Designing an antibody Fv against a UPF0033 domain-containing protein

The target is a UPF0033 domain-containing protein from Cyanophyceae: MEARQPDQVLDLCGTPCPLNFIRCRLALETLASGQCLQVDLDPGEPEEMVVPGLRRDGHAVTVERLGPDRVRLLVICSGE

The starting Fv, numbered sequentially along its heavy (H:) and light (L:) chains, is: VH: QVQLVESGGGSVQPGRSLRLSCEASGFTSGFTVEHWVRQPPGKGLEWVSSIENVLNLAAYADSVKGRFTISRDNARNSLYLQMNSLRLEDTAFYYCAKFVFYYGESPELRDYWGQGTLVTVSS VL: QSVLTQPPSASGTPGQRVTISCSGSSSNGGGLSAYWYQQLPGTAPKLLIYRSSKRPSGVPDRFSGSRSGTSASLAISGLRSEDEADYYCAALELGDAIYLVFGTGTKVTVL

The two are predicted to dock like this:
Amino acid sequence: MEARQPDQVLDLCGTPCPLNFIRCRLALETLASGQCLQVDLDPGEPEEMVVPGLRRDGHAVTVERLGPDRVRLLVICSGE
Amino acid sequence: QVQLVESGGGSVQPGRSLRLSCEASGFTSGFTVEHWVRQPPGKGLEWVSSIENVLNLAAYADSVKGRFTISRDNARNSLYLQMNSLRLEDTAFYYCAKFVFYYGESPELRDYWGQGTLVTVSS
Amino acid sequence: QSVLTQPPSASGTPGQRVTISCSGSSSNGGGLSAYWYQQLPGTAPKLLIYRSSKRPSGVPDRFSGSRSGTSASLAISGLRSEDEADYYCAALELGDAIYLVFGTGTKVTVL
Repeated sequence: MEARQPDQVLDLCGTPCPLNFIRCRLALETLASGQCLQVDLDPGEPEEMVVPGLRRDGHAVTVERLGPDRVRLLVICSGE
Repeated sequence: QVQLVESGGGSVQPGRSLRLSCEASGFTSGFTVEHWVRQPPGKGLEWVSSIENVLNLAAYADSVKGRFTISRDNARNSLYLQMNSLRLEDTAFYYCAKFVFYYGESPELRDYWGQGTLVTVSS
Repeated sequence: QSVLTQPPSASGTPGQRVTISCSGSSSNGGGLSAYWYQQLPGTAPKLLIYRSSKRPSGVPDRFSGSRSGTSASLAISGLRSEDEADYYCAALELGDAIYLVFGTGTKVTVL
């Protein structure tokens, strides 16, 4: 069911909190409602902070585990 | 409430050095990016250098790379710009700015600016 | 090494609406999320708009911002003589480090 390329891509593996979350927010500020941001993160604290934070901001977030050390978020911009 | 005060400006000959300081009054929490921004008299604003408070990653405008160094001192709540090998075109008012990103429930930005310090490079 | 382009000047009479454009793109392929600064002679820049359209507390609602793709716009409605100033758009760039890019500046004259 995966259909399209994201509008912007961030590789934030190895990036600590809260810098990873702030970079996601800043990237999303450049997107329009319905556009997609792909983000790669470390599992653990980065995933546990960033995913709920982006959902609280109103974005739709889908999480895919790519391996033991990498998760991928597909974030649909709310346009707020 | 945060106030930023720049110091260290002055008149120097080309090839000399100056060190600018920016002292903050008050504490901020969250992610910060601090900047030096200059403005030649009668001209526009020009970004010079930035540094952030998590990894201390710094960036420099091409016109100053290799000559200027930005640094932070958390204990003194201060930002510095070491300016070496000064040129005539470095003449400008130099502002420090601090952008604070709070990452709680609401994503707000606070920006703070100093009033500037004049650097004049002339023979 | 992004560049944000603005018209060098704009003018209006008191009560009119003046708009200032800003164009440029992010190195990461996104659109423009602009900050707008007012600079009165001899003073530091003052933030009018952040995140394209948000006003900090204390900024009059006659200042408004918008964006579309790689363009942003500041509108000043109900133009007043005290609005005569230089106006800059700015953006944060998300390279290896985060840094600030300024637009070329627009001088607004009140006739």

All structures and binding changes here are computed by a model, not measured.

Trial 1 makes L:S33P and L:Y35M in CDR-L1. The serine rests against target E29 and T30 (target residues carry no prefix), while the tyrosine grazes L26 and E29. How is binding affected?

Prediction: Very negatively. Neither new residue keeps a steady contact. Proline may distort the loop, though losing the tyrosine could also matter.

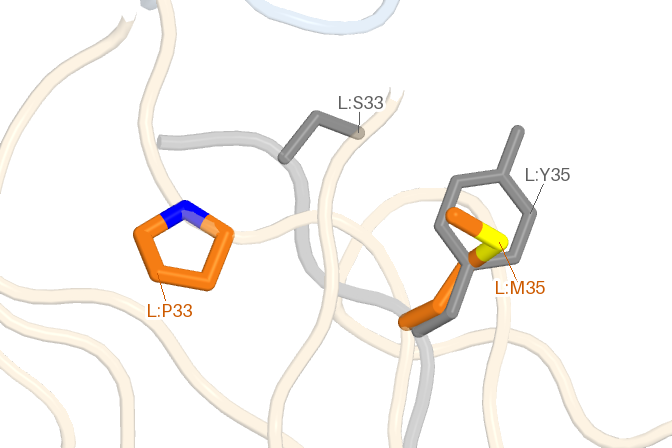
L:S33P and L:Y35M, old binder overlaid on the new pose, with old side chains gray, new ones orange and no target residue (otherwise blue) near enough to draw. Throughout, dashed lines are the polar contacts of just the one model drawn; the description keeps to bonds found in a majority of the models.

Trial 2 makes H:Y102D and H:G104L in CDR-H3, where both original residues hydrogen-bond to R25 through their backbones. True or false: these replacements boost affinity.

Prediction: True, affinity goes up, and both enter the running best. H:D102 keeps its bond, H:L104 has no steady contact, and H:V54 gains P18. A negative charge near R25 may help, although no salt bridge appears.

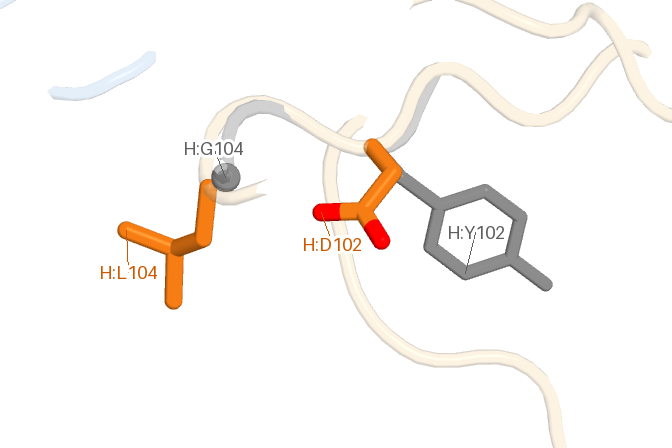
H:Y102D and H:G104L, with no target residue near enough to draw.

Trial 3 combines H:E52D and H:L55E in CDR-H2 with the reversal H:D102Y. H:E52 grazes L19, H:L55 lies against P16 and L19, and H:D102 bonds to R25. Would this variant bind better or worse than the running best?

Prediction: Worse. H:Y102 keeps the backbone bond, but H:D52 has no steady contact and H:E55 retains only L19. A carboxylate probably suits this nonpolar patch poorly.

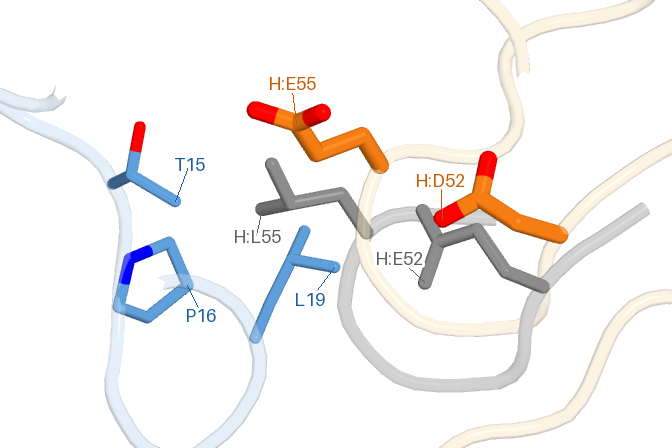
H:L55E and H:E52D beside target T15, P16 and L19.

Trial 4 makes H:L55W and L:G30D. The leucine contacts P16 and L19, and the CDR-L1 glycine brushes Q8 and T30. What is the expected effect on binding?

Prediction: Greatly diminished binding. The model cannot place the binder reliably, so whether the added bulk or the added charge is responsible stays unclear.

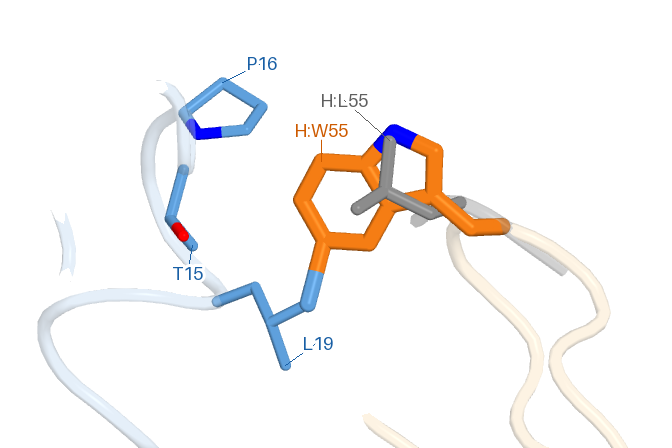
H:L55W beside target T15, P16 and L19.

Trial 5 makes L:G95K and L:I98W in CDR-L3. The glycine backbone bonds to R23, and the isoleucine lightly touches L19, R23 and L26. How does binding respond?

Prediction: Very negatively, with no dependable bound arrangement. Larger side chains may crowd the target helix, and lysine may repel R23.

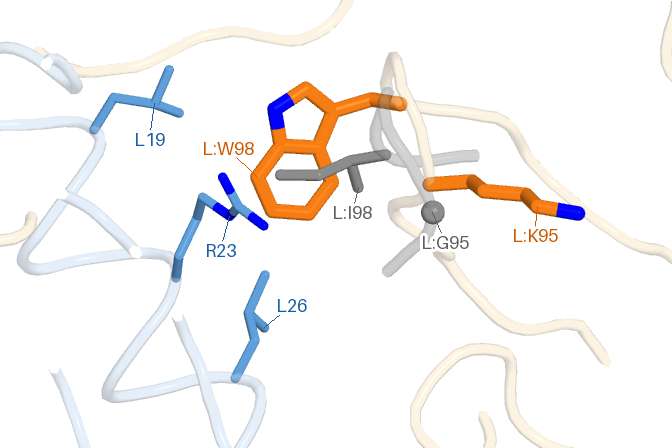
L:I98W and L:G95K beside target L19, R23 and L26.

Trial 6 makes H:Y103A and L:G31S. The CDR-H3 tyrosine covers P18, F21 and I22, and the glycine shares a backbone hydrogen bond with T30. True or false: affinity rises.

Prediction: False; affinity goes down. H:A103 reaches only F21. L:S31 adds a bond to the T30 backbone, but framework residue L:R67 loses its hold there. Removing a ring from the hydrophobic patch is a plausible cost.

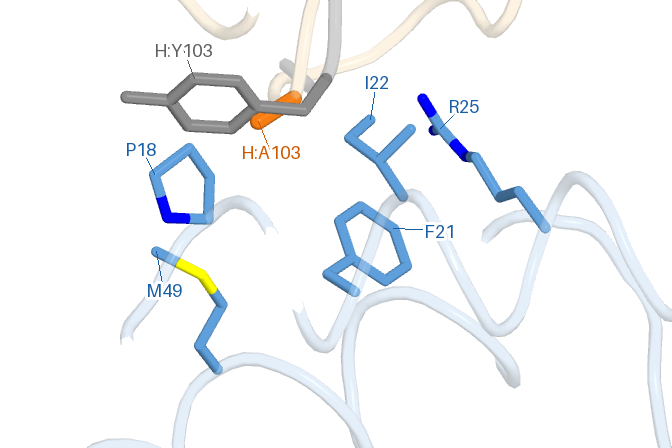
H:Y103A beside target P18, F21, I22, R25 and M49.

Trial 7 makes H:L55N, at the P16 and L19 contact, and L:G29N, where glycine skims Q8. Is binding better or worse than in the running best?

Prediction: Worse. H:N55 only grazes L19, and L:N29 only grazes D7. H:V54 loses P16, P18 and L19, which may outweigh a new salt bridge from H:E52 to R23.

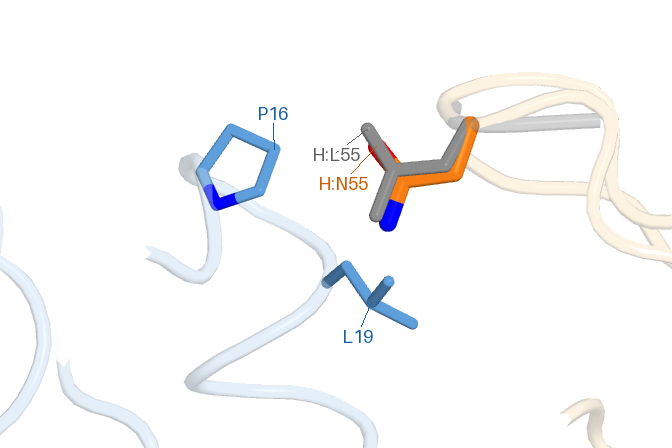
H:L55N beside target P16 and L19.

Trial 8 makes H:L55I, L:G30Q and L:S33L. The leucine meets P16 and L19, the glycine brushes Q8 and T30, and the serine rests on E29. What effect should we expect?

Prediction: Much weaker binding. H:I55 keeps only P16, L:Q30 meets T30, and L:L33 meets E29 and T30. The backbone bonds from H:D102 to R25 and L:G31 to T30 disappear, suggesting that the added bulk shifts the binder.

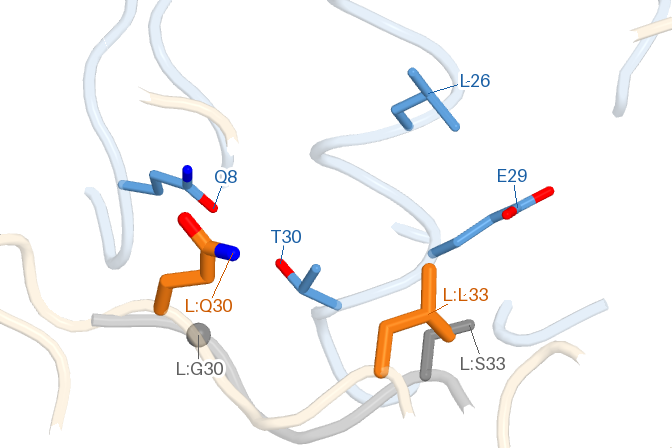
L:S33L and L:G30Q beside target Q8, L26, E29 and T30.

Trial 9 makes H:Y103W and L:S33R, replacing the ring on P18, F21 and I22 and the serine against E29. How is binding affected?

Prediction: Very negatively. L:R33 touches E29 and bonds to its backbone without forming a salt bridge. H:W103 keeps only P18, and H:D102 and L:R67 lose hydrogen bonds. Either site may lack room for a larger residue.

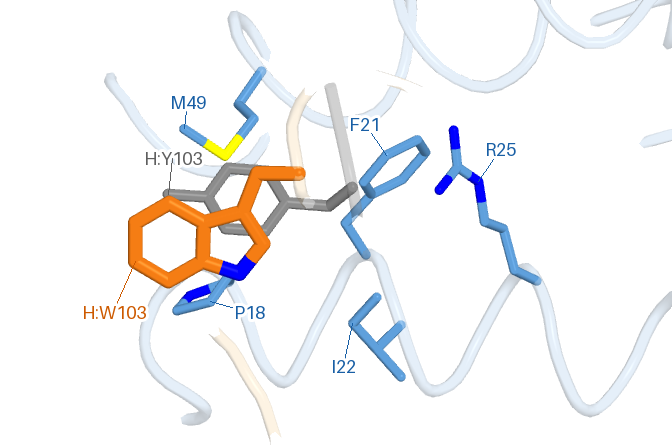
H:Y103W beside target P18, F21, I22, R25 and M49.

Trial 10 makes L:G29I, L:S33F and L:L94S. The glycine skims Q8, the serine meets E29, and the CDR-L3 leucine sits on L26 and A27. True or false: this combination boosts affinity.

Prediction: False; affinity falls sharply, and the binder's placement is uncertain. Crowding near E29 and lost hydrophobic packing are possible causes.

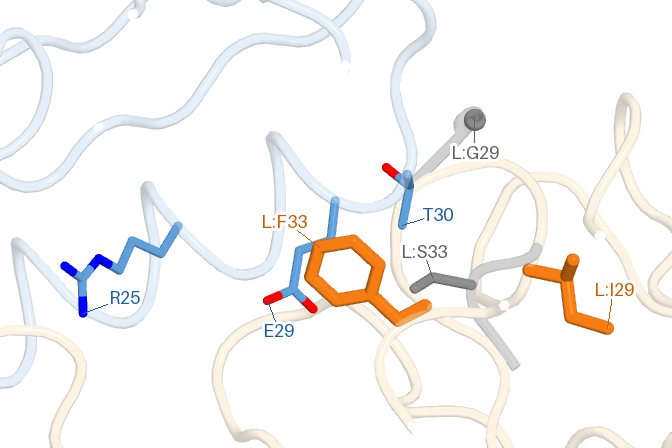
L:S33F and L:G29I overlaid on the earlier design's pose, beside target R25, E29 and T30.

Trial 11 makes H:V33L and L:G30V. The CDR-H1 valine has no steady target contact, and the glycine brushes Q8 and T30. Would this bind better or worse than the running best?

Prediction: Better, and both replacements are carried forward. L:V30 settles against Q8 and L31, and L:I98 gains packing against R23. Valine probably fills space that glycine leaves empty. H:L33 still lacks steady contact but could help indirectly.

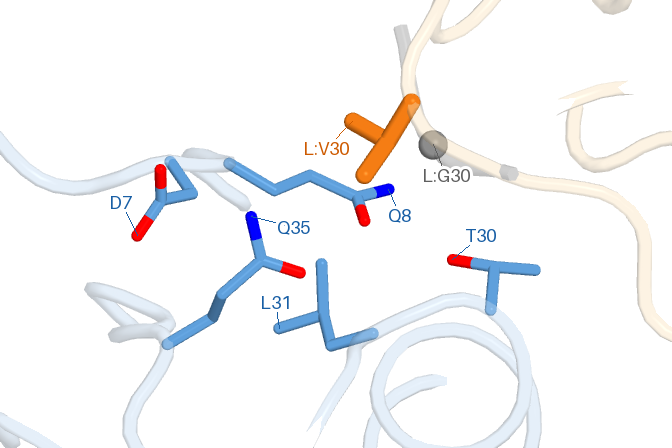
L:G30V beside target D7, Q8, T30, L31 and Q35.

Trial 12 makes H:E52K, H:S106G and L:I98L. The glutamate grazes L19, the serine grazes R25, and the isoleucine lies against R23 and L26. What is the expected effect?

Prediction: Greatly diminished binding, with no trustworthy pose to explain it. The charge reversal, a looser CDR-H3 or the altered branching near R23 could each contribute.

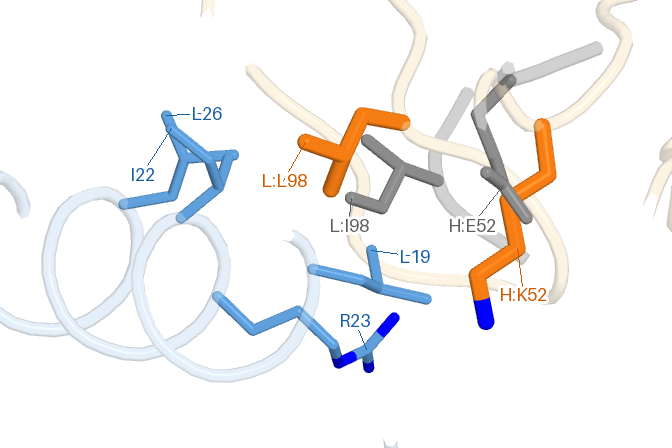
L:I98L and H:E52K overlaid on the earlier design's pose, beside target L19, I22, R23 and L26.

Trial 13 makes H:E52D and H:L55A, shortening the glutamate that grazes L19 and the leucine on P16 and L19. How is binding affected?

Prediction: It isn't, really, and the running best stays unchanged. H:D52 grazes L19, H:A55 skims P16 and L19, and H:F101 takes over I22 from H:Y103. The leucine's full bulk seems dispensable when a small nonpolar residue stands in.

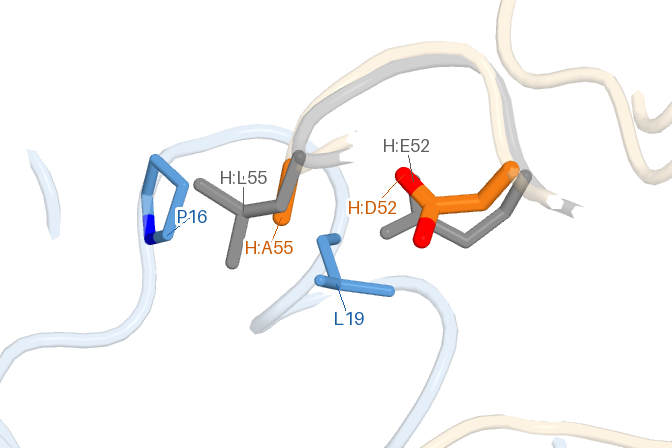
H:L55A and H:E52D beside target P16 and L19.

Trial 14 makes H:F99Q, H:E105G and H:P107R in CDR-H3. The phenylalanine has no steady contact, the glutamate backbone bonds to R25, and the proline leans on R25. True or false: affinity increases.

Prediction: True, and all three join the running best. H:R107 lies against R25 and D57 and forms salt bridges with E29 and D57, which probably outweigh repulsion from R25. H:Q99 and H:G105 have no steady contacts, though they may influence loop shape.

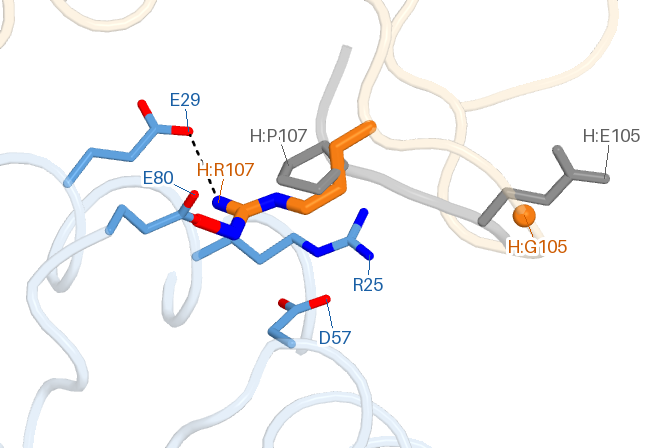
H:P107R and H:E105G beside target R25, E29, D57 and E80.

Trial 15 makes H:D102G, H:G105N and L:L92D. The aspartate backbone bonds to R25, the glycine has no steady contact, and the leucine rests on L26. Better or worse than the running best?

Prediction: Worse. H:G102 keeps the bond, H:N105 grazes R56, and L:D92 still meets L26, likely a poor neighbor for a charge. H:R107 also loses its D57 salt bridge, and L:L94 its bond to R23.

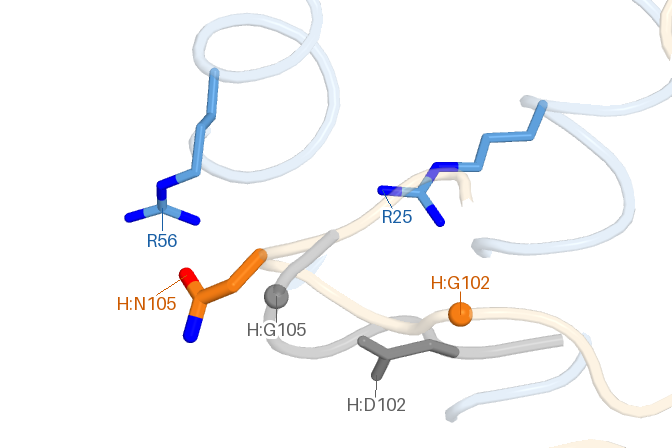
H:D102G and H:G105N beside target R25 and R56.

Trial 16 makes H:E52T and H:Y103R. The glutamate grazes L19, and the tyrosine now covers P18, F21 and M49. What should happen to binding?

Prediction: It weakens greatly. The binder adopts a different pose, with H:T52 just reaching I22 and H:R103 just reaching L19. Arginine is probably a poor substitute for a ring on this hydrophobic patch.

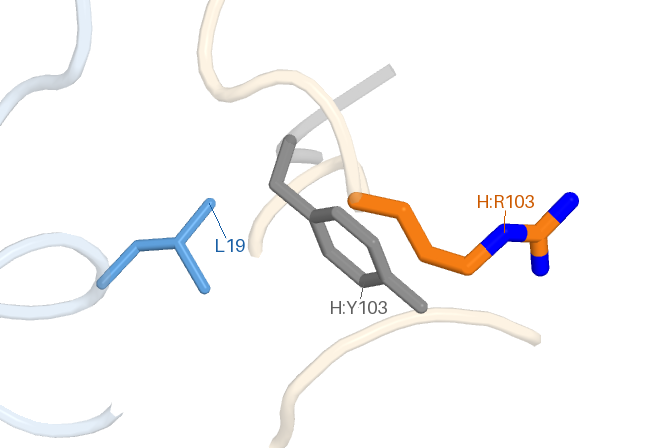
H:Y103R beside target L19, with the old binder overlaid on the new pose.

Trial 17 makes H:E52F and L:L32S, at residues that lightly touch L19 and T30, respectively. How does binding respond?

Prediction: Very negatively, and no reliable pose emerges. The faint original contacts do not explain so large a loss; these residues may support their loops.

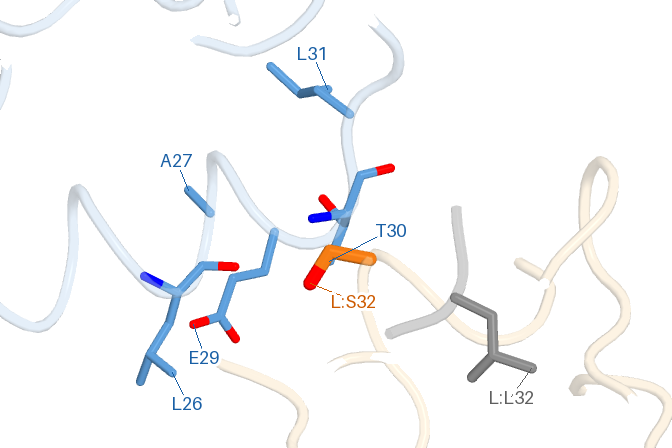
L:L32S overlaid on the earlier design's pose, beside target L26, A27, E29, T30 and L31.

Trial 18 makes H:V54L and L:R51N. The valine contacts P16, P18 and L19, and the CDR-L2 arginine forms salt bridges with E29 and E80. True or false: these replacements boost affinity.

Prediction: False; affinity goes down. H:L54 keeps the valine's contacts and L:N51 still touches E29, but the arginine's salt bridges vanish, as does the one from H:R107 to E29. Lost charge pairing is the likelier cause.

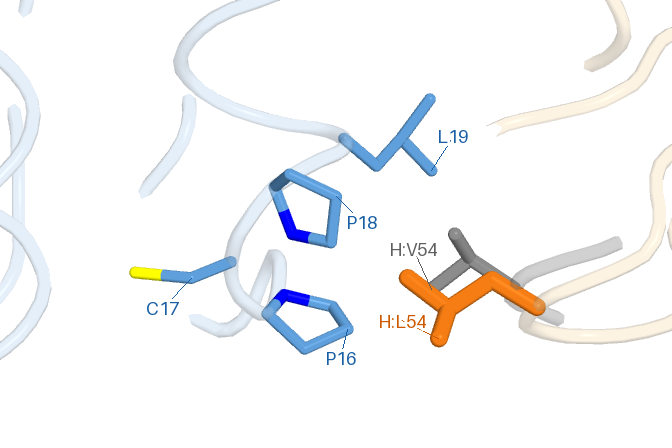
H:V54L beside target P16, C17, P18 and L19.

The overall best design carries H:V33L, H:F99Q, H:Y102D, H:G104L, H:E105G, H:P107R and L:G30V. It has a confidently modelled interface and is predicted to bind far better than the start.

Its sequence is: VH: QVQLVESGGGSVQPGRSLRLSCEASGFTSGFTLEHWVRQPPGKGLEWVSSIENVLNLAAYADSVKGRFTISRDNARNSLYLQMNSLRLEDTAFYYCAKQVFDYLGSRELRDYWGQGTLVTVSS VL: QSVLTQPPSASGTPGQRVTISCSGSSSNGVGLSAYWYQQLPGTAPKLLIYRSSKRPSGVPDRFSGSRSGTSASLAISGLRSEDEADYYCAALELGDAIYLVFGTGTKVTVL

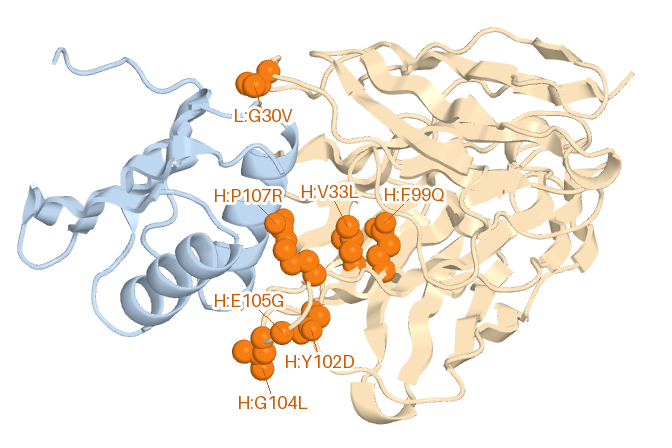
The final complex, with the target pale blue, the binder pale orange and side chains that differ from the start as orange spheres.

What does this target want from a binder? Because every trial combines replacements, preferences at single positions are inferences. The predictions favor hydrophobic cover along the helix and its approach: H:F31 on L19 and I22, H:V54 on P16, P18 and L19, tyrosine at H:103 on P18, F21 and M49, and L:L92, L:L94 and L:I98 around L26. They also favor valine at L:30 against L31, and arginines at H:107 and L:51 facing the acidic E29, D57 and E80. Hydrogen bonds complete the interface, from the H:D102 backbone to R25, the L:L94 and L:G95 backbones to R23, L:N28 to Q8, and L:R67 to the backbone around T30.

The predictions further favor keeping serine at L:33, an acidic residue at H:52, and leucine or alanine at H:55. They argue against bulk or proline at L:33, charges against L19 or L26, replacing H:Y103, and removing the arginine that pairs with E29 and E80.